# Side-chain swaps in a minibinder against dihydroneopterin aldolase

The target was an archaeal dihydroneopterin aldolase.

Target sequence: MKWKRIETDRFECSDRERAAFEAGIKLGSLFHQFMGVPVSRSSRTSLEAAMREALMNQPHVISAEVNIDEKALDRALSDLDYCPLSDRMLKASVEIGVASSVCRAHLEWMEDMNYPLMWISSIGER

Starting binder sequence: GDEAEKRLRSLLEAFQRSSDADDFGRAVGPLFKFLAKHPELAYKYVKELLEVAEAQLERAKNSPDPGSASAQQIRIFLAGFIDFLRDIERRNQ

Co-folded model of the target and the binder:
Amino acid sequence: MKWKRIETDRFECSDRERAAFEAGIKLGSLFHQFMGVPVSRSSRTSLEAAMREALMNQPHVISAEVNIDEKALDRALSDLDYCPLSDRMLKASVEIGVASSVCRAHLEWMEDMNYPLMWISSIGER
Amino acid sequence: GDEAEKRLRSLLEAFQRSSDADDFGRAVGPLFKFLAKHPELAYKYVKELLEVAEAQLERAKNSPDPGSASAQQIRIFLAGFIDFLRDIERRNQ
């Protein structure tokens, strides 16, 4: 009760605005946290699952999907069949909930922009 | 040894000293990239590299806050690096 009251007083924004803010934090965290992790074709799905679990362990995350693009991975593999995880291969989606507000957001490398785009696809009610 | 072996020793020492997520990420990345460019050294030193990496994994498992984001990041990097080293070890057989 005391902690909930203090938290409410600090958030001078709507639940929708807070959900969008949290989505940016989660995708930004993912984007920076795991760059450079050694990955191969055979370890790809295990790393996807581990990163998804890392997102799911954070507050406000309702669901998460993480995918390592196979073509980008194949282009980056060394003669030893491993490469560092890079922004060009990382794709993610999250659903973030604050009260009844749900924000859906995404991270994907955009080839035509040469840029790892993060964007919100929807904010609604559950 | 030669300059490449001296560089490997320096990278390995930095990896052994690392203890927090930021330190760890800065140590493992360069070490892995170096080994990828010098496969002969990866094959030559794979057993020592595995011993150090597995010791680091044990330290991470015994951290004061194993559920933290930092501890999780360290374990994920180590899992990737150990997977690489075990594959190198398999190829040596």

All structures and binding changes described here were computationally predicted, not measured.

## 1. F32L

Predicted affinity with F32L declined steeply from that of the parent, the best design so far and here the starting sequence. In helix 2 of the binder, F32 had rested against target P38, Y82, C83 and P84. The mutant could not be placed reliably, so its contacts were unknown, but leucine probably lacked the broad face needed to cover this ring-rich patch.

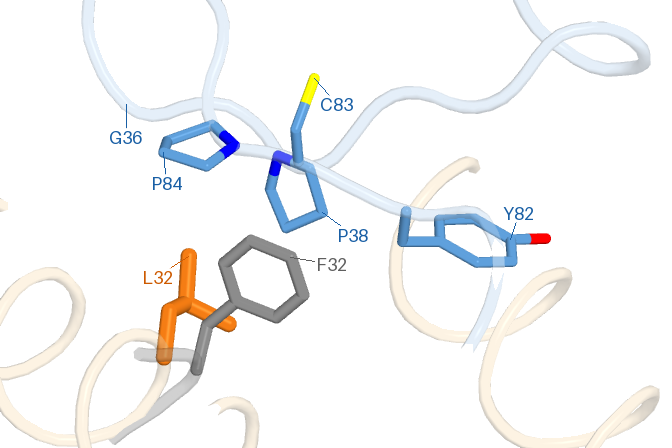
F32L overlaid on the parent's pose near target P38, Y82, C83 and P84, with the old side chain gray, the new one orange and target residues blue. Dashes in these pictures mark polar contacts in a single prediction; a bond that most other predictions lack is treated as absent in the text.

## 2. F84I

The modelled outcome of F84I for target engagement was a large loss. The binder's F84, in helix 4, had lain against target L80 and Y82, and the mutant gave no trustworthy complex. Isoleucine is also hydrophobic, so the site appeared to depend on shape or reach as well.

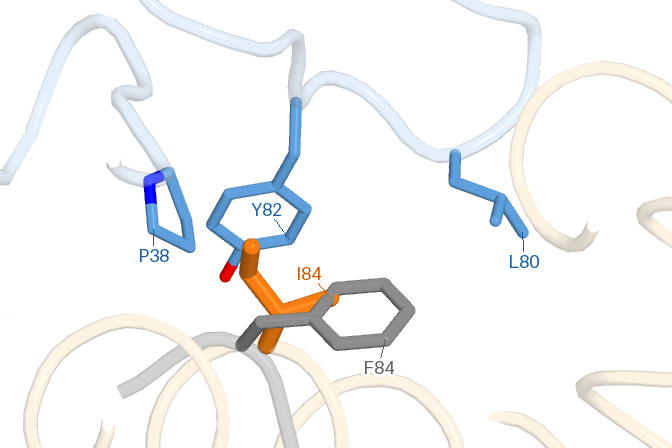
F84I beside target P38, L80 and Y82.

## 3. F32L/A69W

According to the prediction, the F32L/A69W mutant bound far worse than the parent. It again removed the ring facing target P38 and Y82, while enlarging a helix 4 alanine that had only grazed target Q33. No dependable binding geometry emerged. Since F32L alone had been very damaging, the result said little about the tryptophan.

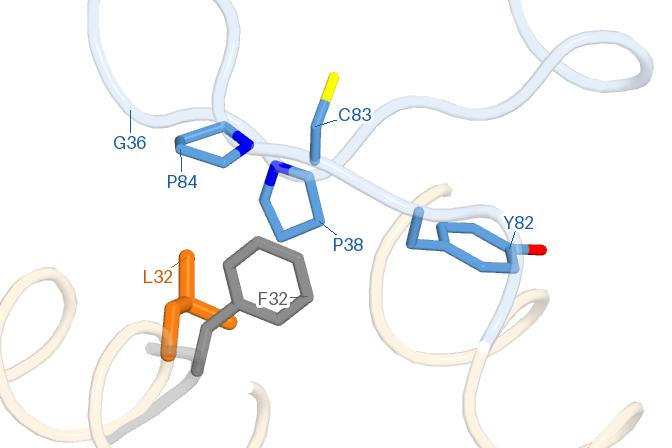
F32L overlaid on the parent's pose, with target P38, Y82, C83 and P84.

## 4. P39K/A69W

Predicted binding with P39K/A69W improved, and this mutant became the parent. In binder helix 3, K39 kept the proline's contact with target L80 and added a salt bridge to target D79. Where alanine had scarcely reached the target, W69 spread across its S29, L30, Q33, F34, A54, L55 and Q58 and hydrogen-bonded to Q33.

An indole, with its large nonpolar face and polar NH, plausibly suited this mixture of hydrophobic and amide side chains. Because the swaps arrived together, however, neither could be credited alone.

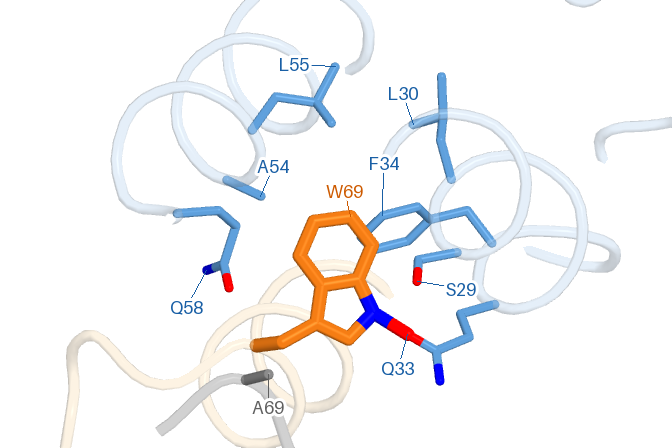
A69W among target S29, L30, Q33, F34, A54, L55 and Q58.

## 5. K39F/D83Y

When modelled, K39F/D83Y appeared to impair binding severely. The binder's K39 had paired with target D79, while D83, in helix 4, had touched target Y82 and hydrogen-bonded to it through both backbone and side chain. Each swap replaced a charge with an aromatic ring, and the resulting complex was too uncertain to show which mattered more.

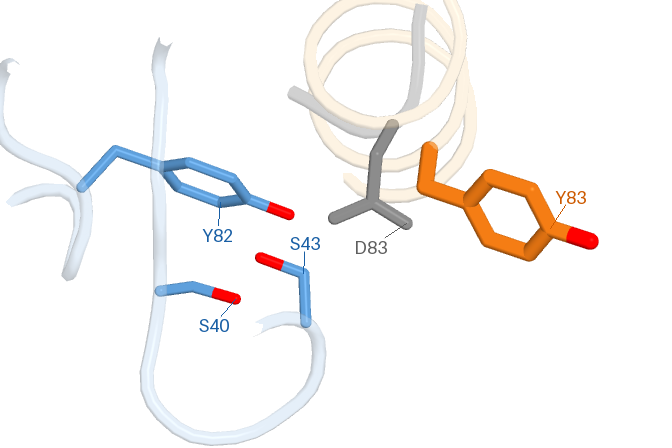
D83Y overlaid on the parent's pose, near target S40, S43 and Y82.

## 6. G80W

The binder with G80W was expected to bind far less avidly than the parent. G80, in helix 4, had made only glancing contact with target V37 and P38. Tryptophan engaged both, along with target S46 and L47, but the binder sat in a different pose. Glycine probably allowed a close approach that the bulky ring prevented, so the added contacts came at the expense of the original fit.

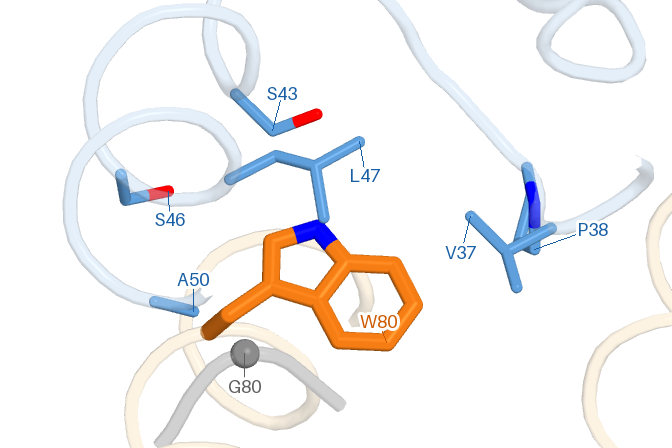
G80W with the parent overlaid on the new pose, near target V37, P38, S46 and L47.

## 7. K39F

Computed affinity with K39F declined from that of the parent. Phenylalanine preserved contact with target L80 but could not form the salt bridge to D79, suggesting that the lysine's charge was useful. The loss was smaller than with K39F/D83Y, which implied that D83Y had added to the damage there.

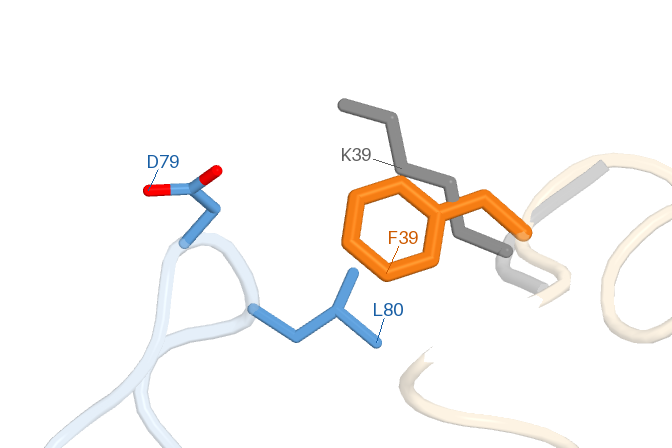
K39F beside target D79 and L80.

## 8. W69Y/D83W

For engagement of the target, the predicted outcome of W69Y/D83W was a heavy loss. One swap shrank the ring that had spanned the target surface around Q33, F34 and L55. The other put a bulky indole where aspartate had bonded to target Y82. Lost coverage and crowding were both plausible, but without a reliable structure they could not be told apart.

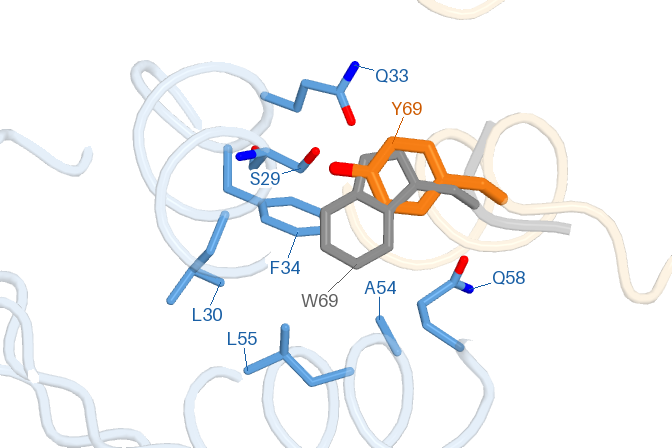
W69Y overlaid on the parent's pose, with target residues including Q33, F34, L55 and Q58.

## 9. F32L

The prediction had F32L, now made in the P39K/A69W background, binding far worse than the parent. L32 retained target P38 but gave up Y82, C83 and P84. The binder's I88 and R91 also lost their contacts with target L80, including the arginine's hydrogen bond to its backbone. The phenyl ring thus seemed to help seat the end of helix 4 as well as cover its own patch.

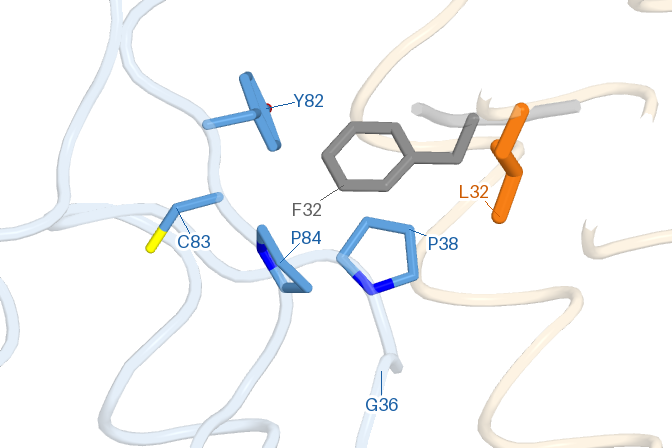
F32L with target G36, P38, Y82, C83 and P84.

## 10. F32H/F77L

Modelled binding with F32H/F77L worsened. H32 kept target P38, Y82 and C83, losing only P84. In helix 4, L77 held target V37 but no longer reached F34 or G36. Elsewhere, binder V28 gained contact with target P38, and binder I76 lost target V37.

Even with a second swap, the decline was milder than for F32L, hinting that a flat ring replaced F32 better than an aliphatic chain did. The cost could not be divided between the swaps.

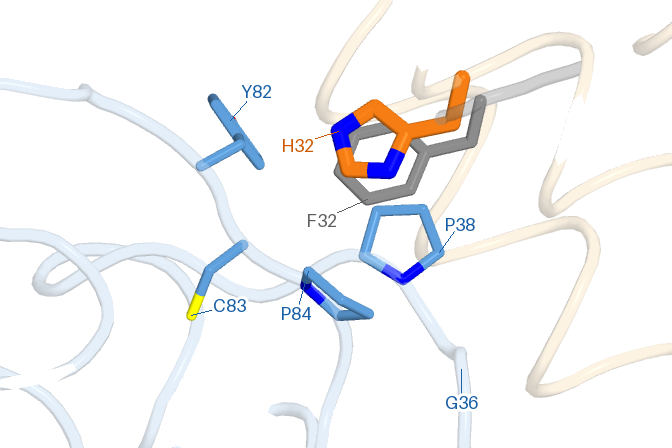
F32H beside target P38, Y82, C83 and P84.

## 11. F32W/R91M

In the model, F32W/R91M appeared to weaken binding greatly. W32 met target P38, C83 and P84 but missed Y82. Near the end of helix 4, M91 kept none of the arginine's contacts with target L80 and D81. The binder's W69 also lost its hydrogen bond to target Q33, and D83 lost its side-chain hold on target Y82, which bonded to binder D87 instead. The indole may have been too large for position 32, though this mutant alone could not establish that.

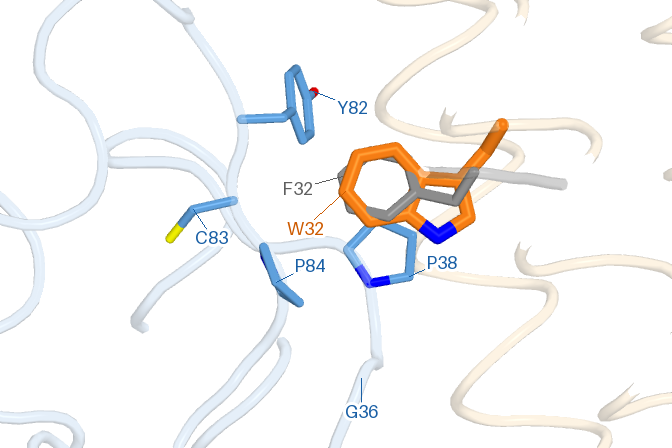
F32W near target P38, Y82, C83 and P84.

## 12. R91I

With R91I, the binder was expected to bind about as avidly as the parent, and the swap was not kept. Arginine had touched target L80, hydrogen-bonded to its backbone and formed a salt bridge with D81, whereas isoleucine made no lasting contact. Target Y82 lost a hydrogen bond to binder D83 but gained others to D87 and the backbone of F84.

The arginine's interactions therefore seemed dispensable or readily offset. This pointed toward F32W as the main liability in the preceding mutant, although methionine at 91 had not been tested alone.

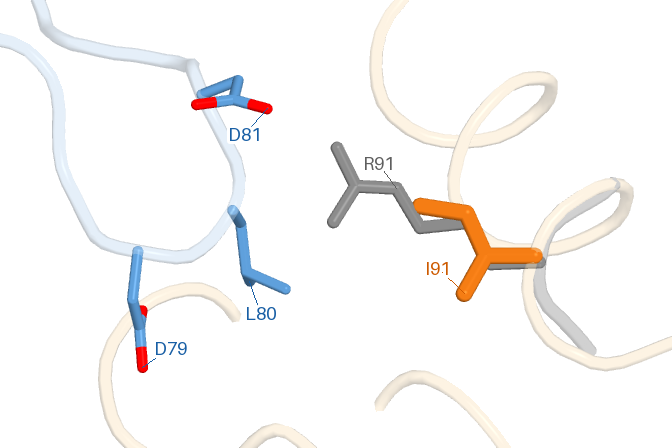
R91I beside target D79, L80 and D81.

## 13. D83N

Predicted affinity with D83N showed no clear departure from the parent, which was retained. N83 kept the backbone hydrogen bond to target Y82 but lost the side-chain bond and packing, while binder D87 gained a hydrogen bond to that tyrosine. The charge at 83 appeared unnecessary, perhaps because a neighbor one helical turn away could compensate.

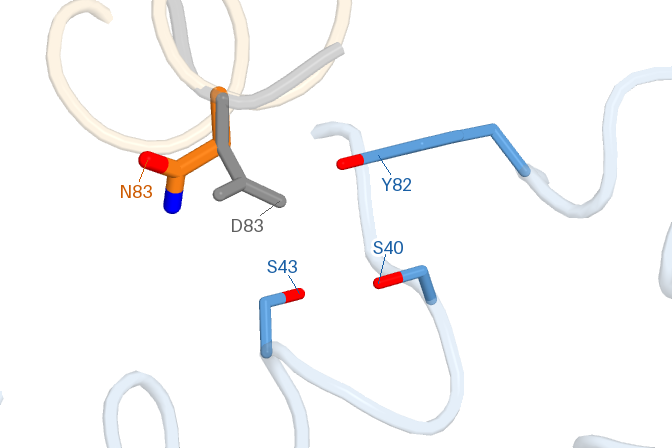
D83N with target S40, S43 and Y82.

## 14. W69D/Q73T

The computed outcome of W69D/Q73T for target engagement was a loss. D69 exchanged the tryptophan's broad footprint and bond to target Q33 for a hydrogen bond to target Q58. Also in helix 4, T73 still touched and bonded to target Q33, but lacked the glutamine's bond to its backbone and contact with F34. Binder Q72 let go of target N57 as well. The shorter side chains probably left this partly hydrophobic surface poorly covered.

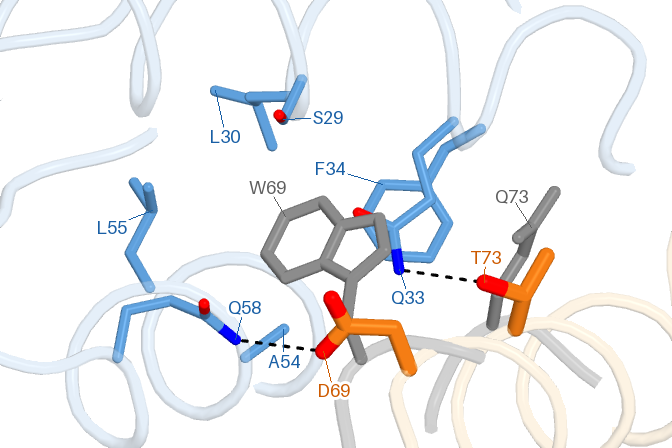
W69D/Q73T among target residues including Q33, F34, A54 and Q58.

## 15. Q73M/D83V

According to the prediction, the Q73M/D83V mutant bound worse than the parent. Methionine still lay against target Q33 and F34 but could not reproduce the hydrogen bond to the Q33 backbone. Valine only brushed target Y82, which again bonded to binder D87. Packing of binder I76 against target V37, and of binder R91 against target L80, also lapsed. Lost polar contacts at either swapped position could have accounted for the decline.

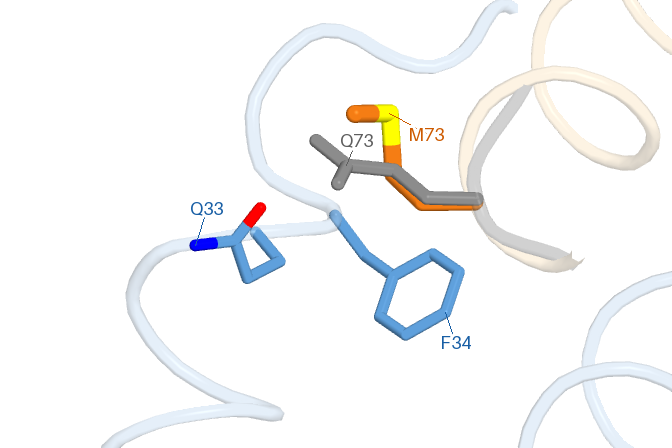
Q73M beside target Q33 and F34.

## 16. G29T

Computed binding with G29T improved, and the swap joined P39K/A69W in a new parent. Glycine in helix 2 had made no persistent contact, whereas threonine rested on target G36 and hydrogen-bonded to its backbone. Binder V28 and K33 also gained contacts with target P38 and P84, respectively. A target glycine leaves its backbone accessible, and a short hydroxyl-bearing side chain probably used that opening to settle the helix against the surface.

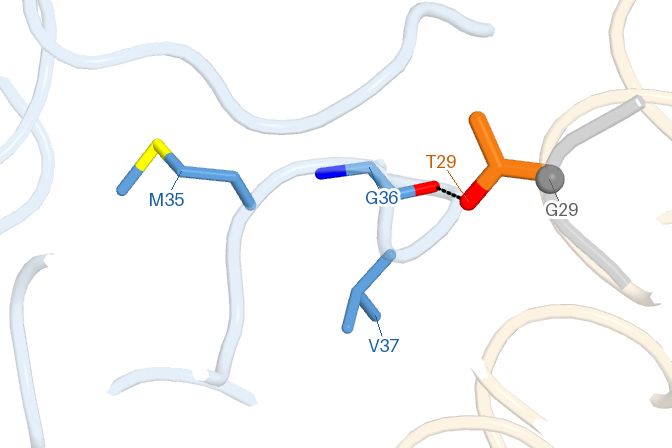
G29T alongside target M35, G36 and V37.

## 17. V28T/Q72I

As modelled, V28T/Q72I appeared to impair binding. In helix 2, T28 lost the valine's contact with target P38. In helix 4, I72 stayed against target A54 but gave up the glutamine's contact and hydrogen bond with N57. Either mismatch could have contributed, since one swap offered a hydroxyl to a nonpolar ring and the other a hydrocarbon to an amide.

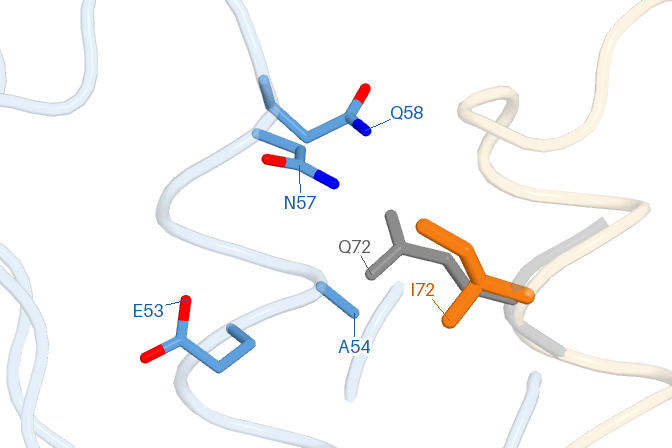
Q72I near target E53, A54, N57 and Q58.

## 18. G67L/F84L

The binder with G67L/F84L was expected to bind much less avidly than the parent. Its loop residue G67 had only skimmed target N57 and Q58, while L67 leaned on N57 and bonded to Q58 through its own backbone. L84 kept the phenylalanine's partners, target L80 and Y82, but binder K39 lost its salt bridge to target D79.

These contacts did not readily explain so large a loss. The earlier F84I result cast suspicion on removing the ring, though the loop may also have needed glycine's flexibility.

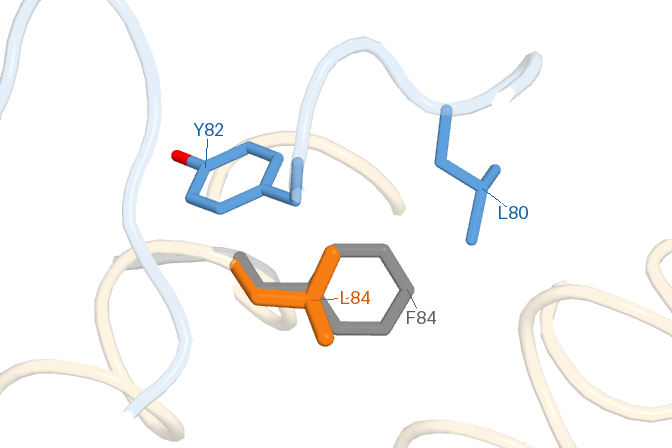
F84L beside target L80 and Y82.

## What the target wanted from a binder

The best design overall carried G29T/P39K/A69W. It was predicted to bind better than the starting design, with a confidently modelled interface.

Final binder sequence: GDEAEKRLRSLLEAFQRSSDADDFGRAVTPLFKFLAKHKELAYKYVKELLEVAEAQLERAKNSPDPGSWSAQQIRIFLAGFIDFLRDIERRNQ

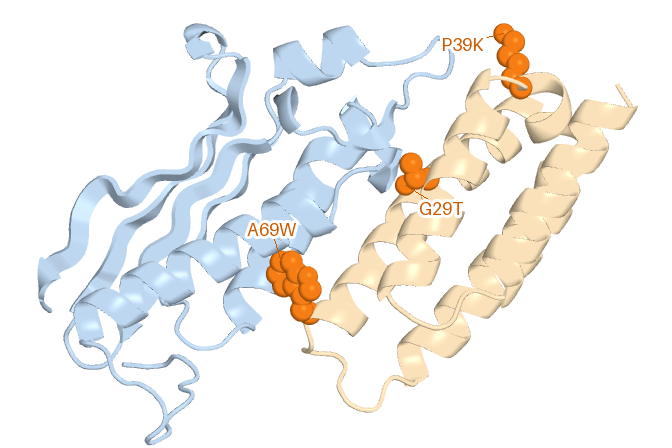
The whole final complex, with the target pale blue, the binder pale orange and the G29T/P39K/A69W side chains as orange spheres.

The predictions favored phenylalanine at binder positions 32 and 84, together covering target P38 and the stretch from L80 to P84. They also favored tryptophan at 69 across the target helices bearing Q33 and L55, although it was never varied alone. Between these regions, binder I76 and F77 supplied hydrophobic contact with target F34 and V37.

Around those contacts, the preferred design matched polar groups to specific target partners: T29 to the G36 backbone, K39 to D79, Q72 to N57 and Q73 to the Q33 backbone. Binder position 83 accepted either aspartate or asparagine, and position 91 tolerated isoleucine despite losing its salt bridge.

The predictions disfavored leucine at binder position 32, isoleucine at 84, phenylalanine at 39 and tryptophan in place of G80. Paired swaps also argued, less directly, against other rings at 32, aromatic bulk at 83 and nonpolar replacements for the glutamines at 72 and 73.